The target was a PTS EIIA type-2 domain-containing protein, with this sequence: MSEGIKQFFKEDLVLQSSASTKEDVFKEVGELLYSKGYVKESFTEGLLEREQDFPTGLDLSAVIEGNTTNVAIPHTEAHHCLDKVVLFVQLEKPLTFNNMIKPTEQLEVKYLFVIVNNDGGNQTNILSNLMDFLTKKENIEKMDSSESPEAIFQFLTEE

The starting design was a 65-residue minibinder: MKLTKREAFFLFSPLTGKIAEMILKGAPKKEKEEYLKIYEKALDYVDDPGFYKELYKWLKRKVNQ

Here is the predicted structure of the unmutated complex.
């Protein structure tokens, strides 16, 4: 299941967001992470700048047959980060992100996995294990059927 | 000679997409391995390869499944 990533999820790093733009959700995310000591003040602008240049939308239909749910994995450079955590965000309304693989293509994104990694990922498996999780159809279906972000958190951290 | 961040994005983004597509469509393992070797070699030309190195780990696991 979430064997390689459960240690990076925290019960208080689960957010349901009503933001209507990508920029607003990144501000909300950055303020939350900063207030909890996981990132520097510069993290929000780091997210905005990086996403503009190198989009993080994932078209999961490219690896999951029949899938209609898409996600994004926003992240920025290590020097903005103070820890290794993942913030899970459930969006009340889908937001438009550009496809990481086809940057001119737009995707409607339902979930964000905001990656905070203060060592650049050289010695971690956060992204690789997150990709294993996200590319299994049953995991996406479980998230889609869950009643709340807290229920999704329980699912992300179960054995 | 190292790739710039933008050059790396333009190389690894479509390469990741190509290998992922091959995995979904059940392409021959040997062909997927050929693309993985190119991916691995390209990592030597990135100053901070961490993100692409993790994508490589994921792709390699999927190819070997």

Two binder helices covered the site. Helix 1 lay against target F54, A62, V63 and the loop from M100 to P103, and made a salt bridge to target E77. Helix 3 placed large side chains against target H75, L127 and M131, with polar contacts along the target stretch from N125 to D132.

All structures and changes in binding described here were computed from predicted interfaces, not measured. Residues belong to the binder unless marked as the target's, and the starting design served as the first lead.

## Mutant 1: G50→S

G50, in helix 3, only grazed target G120, G121 and N122. With serine there, predicted affinity was lower, and the starting design remained the current lead. The mutant could not be placed reliably on the target, so its contacts were unknown. Possibly the close approach to this loop left little room for a side chain.

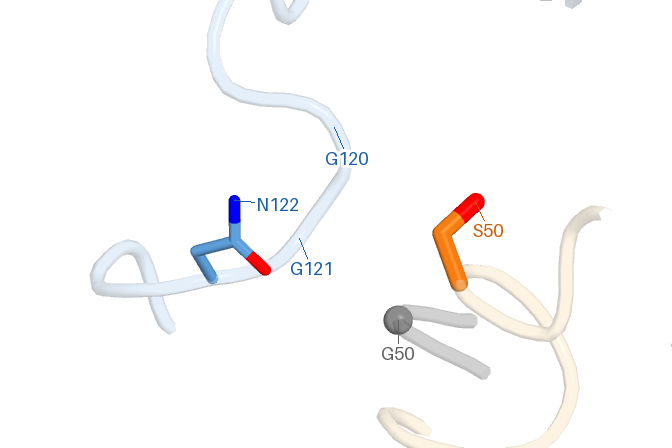
G50→S beside target G120, G121 and N122, with the old residue in gray, the new in orange and the target's in blue. Dashes in these pictures mark polar contacts in a single prediction; the text goes by what most predictions agree on, which may be fewer bonds.

## Mutant 2: F51→W + W58→F

In helix 3, F51 rested against target H75, M100 and L127. W58 lay on target S128, M131, D132 and T135 and hydrogen-bonded to that aspartate. When the two aromatics traded places, the modelled interface improved, and this mutant became the current lead.

W51 kept target H75 and L127, left M100, reached I115 and G120, and hydrogen-bonded to the target backbone at T76 and G120. F58 kept the old packing without the hydrogen bond. Elsewhere, D48 bonded to target N122 and K62 to target T135. The larger ring at 51 may have filled its pocket better, but neither substitution was tested alone.

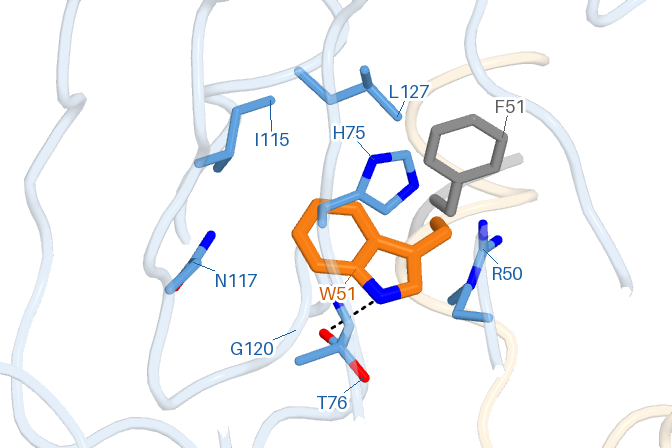
F51→W among target R50, H75, T76, I115, N117, G120 and L127.

## Mutant 3: K5→E

This substitution reversed the charge of K5, the helix 1 partner of target E77. It was predicted to be harmful and was dropped. E5 found a salt bridge to target R50 and touched target F54, but it also sat near the negative target E77. That repulsion probably outweighed the new pairing, and W51 also lost its hold on target G120.

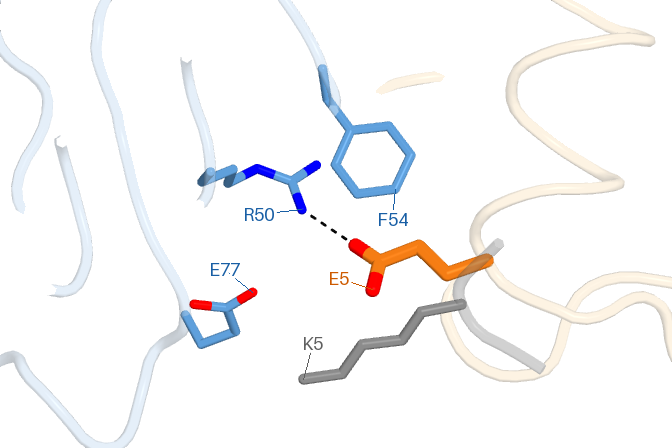
K5→E with target R50, F54 and E77.

## Mutant 4: K53→R + K62→Y

Of these helix 3 lysines, K53 brushed target N122 and K62 hydrogen-bonded to target T135. Predicted affinity was far lower for the double mutant, so the current lead stood. No dependable binding geometry emerged. A rigid tyrosine ring may have fitted poorly where a flexible lysine had been, but its effect was not isolated.

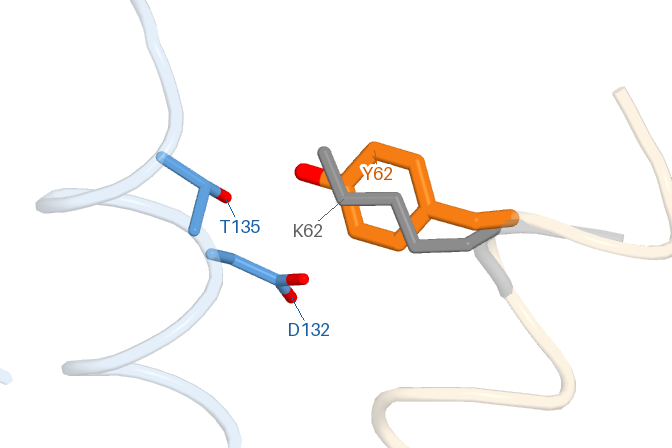
K62→Y laid onto the earlier design's pose, near target D132 and T135.

## Mutant 5: K5→E + K53→R

Here K5, paired with target E77, was replaced together with K53, at the edge of target N122. The modelled interface deteriorated, and the pair was not kept. E5 again bridged to target R50 while lying close to target E77, a likely source of repulsion. R53 made no lasting contact, and hydrogen bonds from D48 and G50 to target N122 and from W51 to target G120 disappeared.

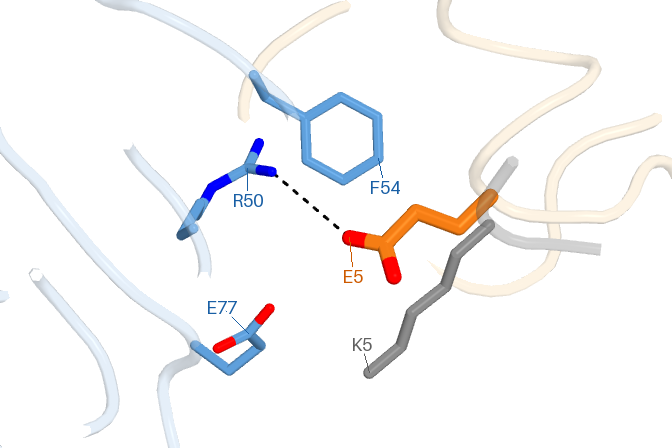
The K5→E substitution of this pair, with target R50, F54 and E77.

## Mutant 6: K57→E

K57, in helix 3, leaned on target N125 and hydrogen-bonded to it. Glutamate was predicted to be severely damaging, and the current lead was unchanged. The complex was too uncertain for contacts to be read. A negative charge near the binder's own E54 may have been unfavorable in this particular sequence.

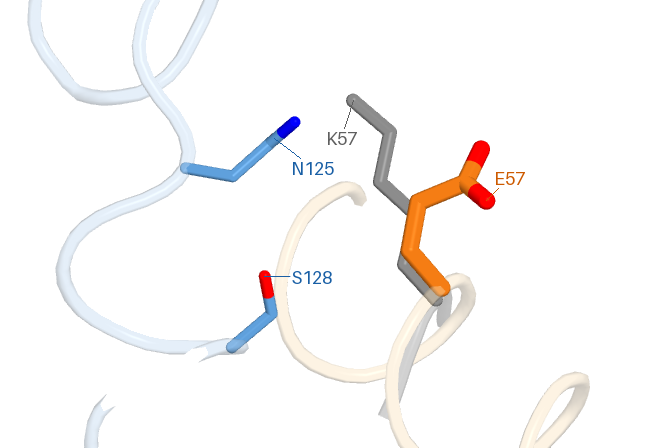
K57→E beside target N125 and S128.

## Mutant 7: K53→R

K53, which scarcely reached target N122, was now replaced by itself. Predicted affinity was lower, and the mutant was set aside. R53 settled against target N122, but G50 lost its backbone hydrogen bond to that residue and W51 lost its contacts with target G120. The bulkier arginine seemed to gain its contact at its neighbors' expense.

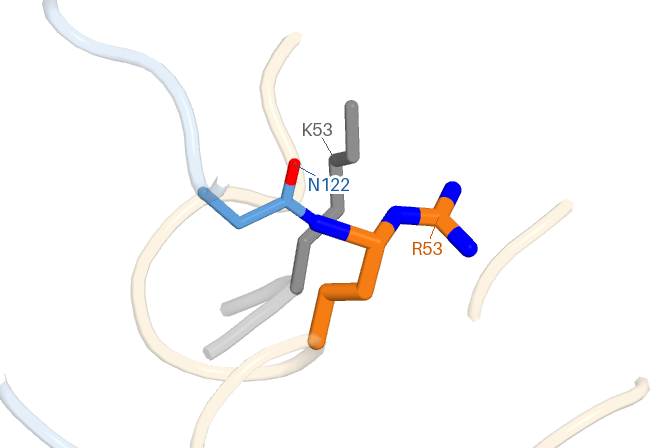
K53→R next to target N122.

## Mutant 8: A20→L + K53→R + L55→M

A20, in helix 1, made only glancing contact with target I101, as K53 did with target N122. L55, in helix 3, sat on target L127 and M131. The combination was predicted to be advantageous, and all three substitutions entered the current lead.

L20 reached target V63, M55 rested on target M131, and R53 had no stable partner. The bond from G50 to target N122 was lost, as were some contacts with target S128. Since K53→R alone had been unfavorable, the gain probably came from one or both hydrophobic substitutions, whose shares could not be separated.

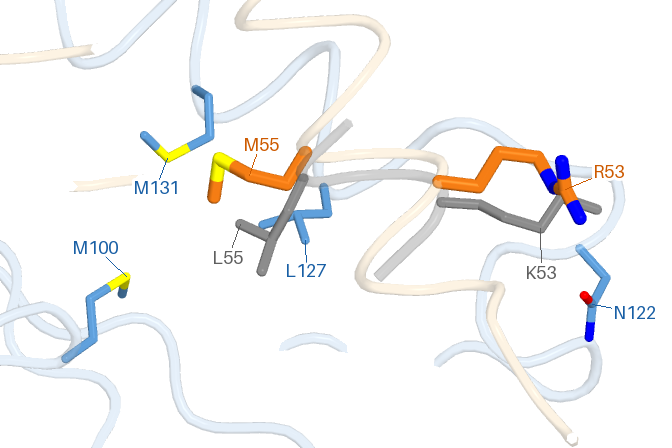
L55→M and K53→R with target M100, N122, L127 and M131.

## Mutant 9: K57→Q

K57 still hydrogen-bonded to target N125 when it was exchanged for neutral glutamine. The modelled interface improved, and Q57 was carried forward. It merely skimmed target S128, but G50 regained its backbone bond to target N122 and L24 reached target E65. The benefit may therefore have been indirect, and the lysine's hydrogen bond appeared dispensable.

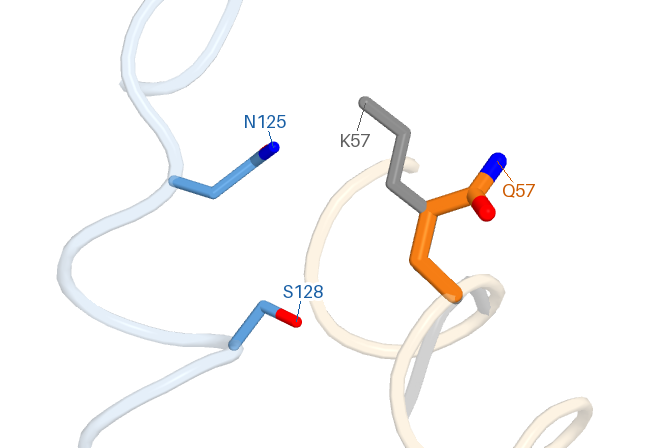
K57→Q beside target N125 and S128.

## Mutant 10: K5→E

In the current lead, K5 lay against target F54 as well as pairing with target E77. Reversing its charge in this background was predicted to be damaging, so lysine stayed. E5 kept the contact with target F54 but faced the like charge of target E77, now without a bridge to target R50. Repulsion was again the likely cause.

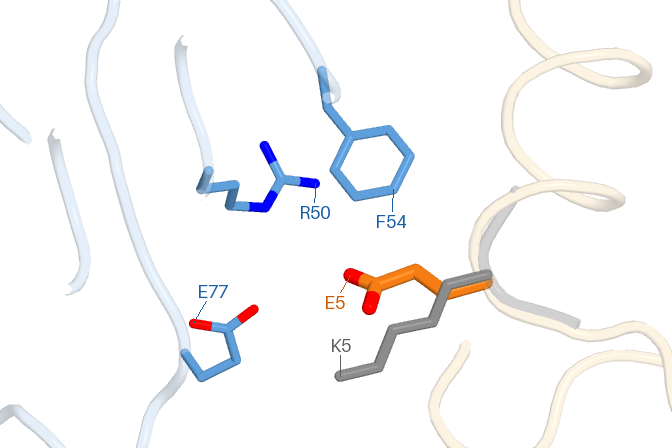
K5→E shown with target R50, F54 and E77.

## Mutant 11: Q57→E

Q57, in faint contact with target S128, was replaced by its acidic counterpart. The substitution was predicted to be tolerated, with essentially no change, and the current lead kept glutamine. E57 touched target S128 just as lightly, while L24 lost target E65.

Glutamate here had fared far worse in mutant 6, before positions 20, 53 and 55 changed. Nearby R53 might have accommodated the charge better, but the contacts did not explain the difference.

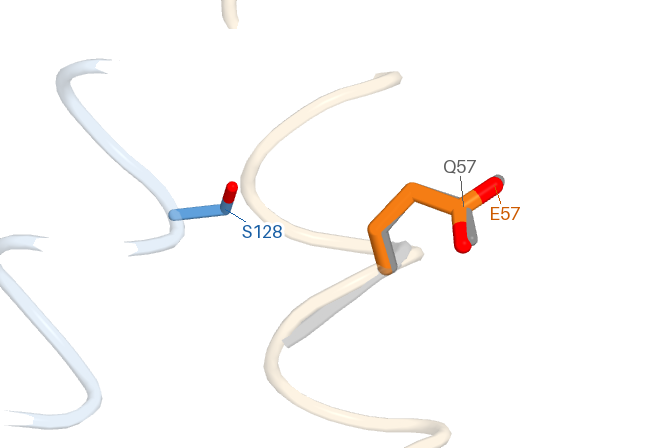
Q57→E next to target S128.

## Mutant 12: M55→I

M55 pressed against target M131. With isoleucine in its place the modelled interface deteriorated, and methionine was retained. I55 hardly reached target L127 or M131, which suggested that a side chain branched close to the backbone could not extend far enough across the gap.

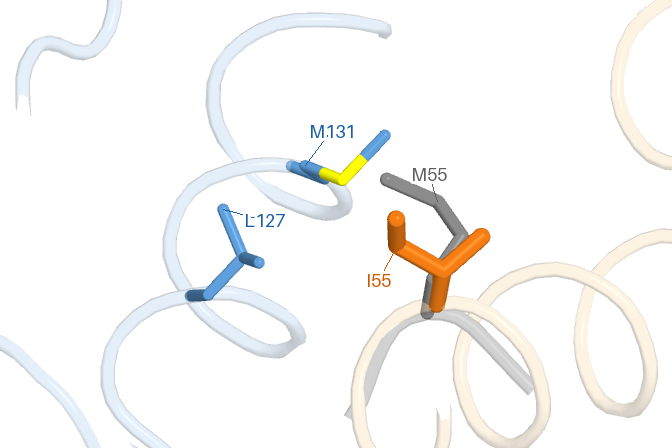
M55→I with target L127 and M131.

## Mutant 13: S13→E

S13, in helix 1, hydrogen-bonded to the backbone of target M100. Glutamate gave lower predicted affinity and was not adopted. E13 lacked that bond and only brushed target M100 and I101. Along the same helix, F9, L20 and L24 lost target P55, V63 and E65, respectively. A long, charged side chain probably could not sit as close to the loop as the small hydroxyl had.

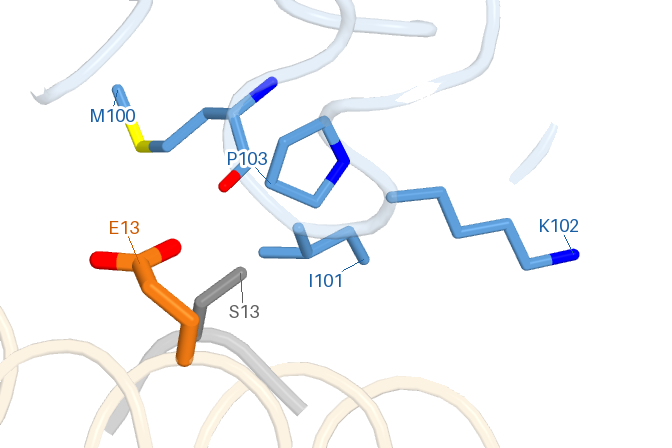
S13→E against target M100, I101, K102 and P103.

## Mutant 14: F58→K

The ring of F58 covered target M131, D132 and T135. Lysine there was predicted to be very harmful, and phenylalanine remained. No trustworthy bound arrangement was found. Although lysine could in principle pair with target D132, this surface probably needed the broad nonpolar face that phenylalanine and tryptophan both offered.

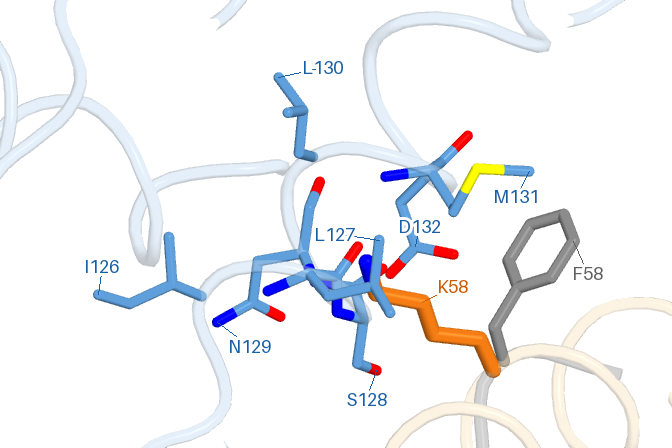
F58→K laid onto the earlier design's pose, along target residues I126 to D132.

## Mutant 15: M55→V

M55, the partner of target M131, was next shortened to valine. Predicted affinity was lower, leaving the current lead in place. V55 made only marginal contact with target L127 and M131, and a new bond from R53 to the backbone of target N122 did not compensate. As with isoleucine, limited reach was a likely cause, perhaps compounded by the poorer fit of β-branched residues in helices.

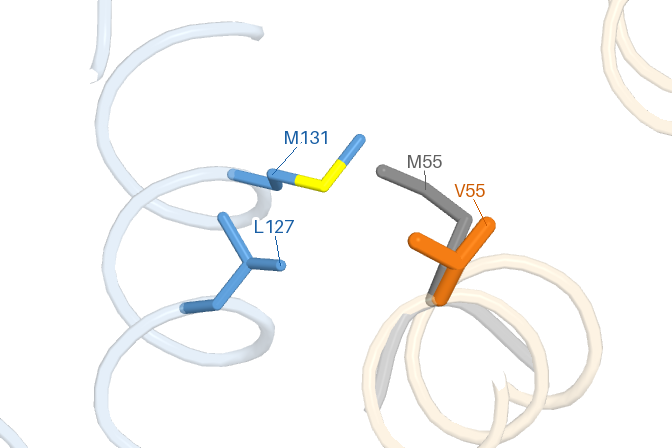
M55→V with target L127 and M131.

## Mutant 16: F10→N

F10, in helix 1, had no persistent contact with the target. Asparagine was predicted to be helpful, and this mutant became the current lead. N10 did not engage the target either, but R6 gained a hydrogen bond to the backbone of target D53 and packed against target F54, while L24 lost target E65. Removing a bulky ring one helical turn away may have freed R6 to move.

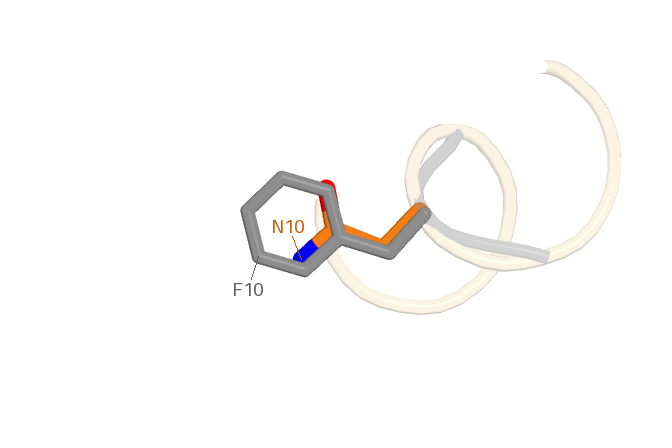
F10→N, with no target residue close enough to be drawn.

## The final design and what the target favored

Mutant 16 was the best design overall, with far higher predicted affinity than the start and a confidently modelled interface. It carried F10→N + A20→L + F51→W + K53→R + L55→M + K57→Q + W58→F.

Its sequence was: MKLTKREAFNLFSPLTGKILEMILKGAPKKEKEEYLKIYEKALDYVDDPGWYREMYQFLKRKVNQ

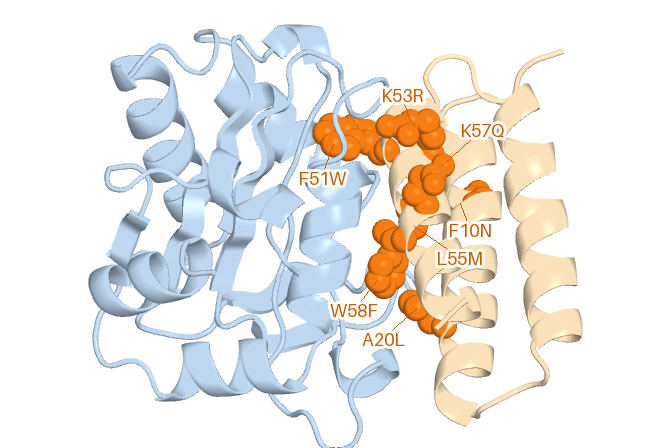
The final complex, with the target in pale blue, the binder in pale orange and side chains that differ from the start as orange spheres.

On helix 1, the predictions favored a positive residue at 5 facing target E77 and a small hydrogen-bonding residue at 13 against the backbone of target M100. R6 and F9 met target F54, T16 met target I101, and leucines at 20 and 24 covered target V63. Position 10 did better with a small polar residue than with a ring.

On helix 3, they favored glycine at 50, and tryptophan at 51 combined with phenylalanine at 58. Position 55 suited a hydrophobic side chain long enough to reach target M131. E54 bonded to the target backbone from I126 to S128 and R61 paired with target D132, though neither was varied. Glutamine was preferred to lysine at 57. R53 ended up bonded to target G121 and N125, but had been unfavorable when introduced alone.

The predictions argued against acids at 5 or 13, serine at 50, β-branched residues at 55, lysine at 58, and tyrosine at 62 together with R53. Glutamate at 57 was a risk, tolerated in one background and severely damaging in another.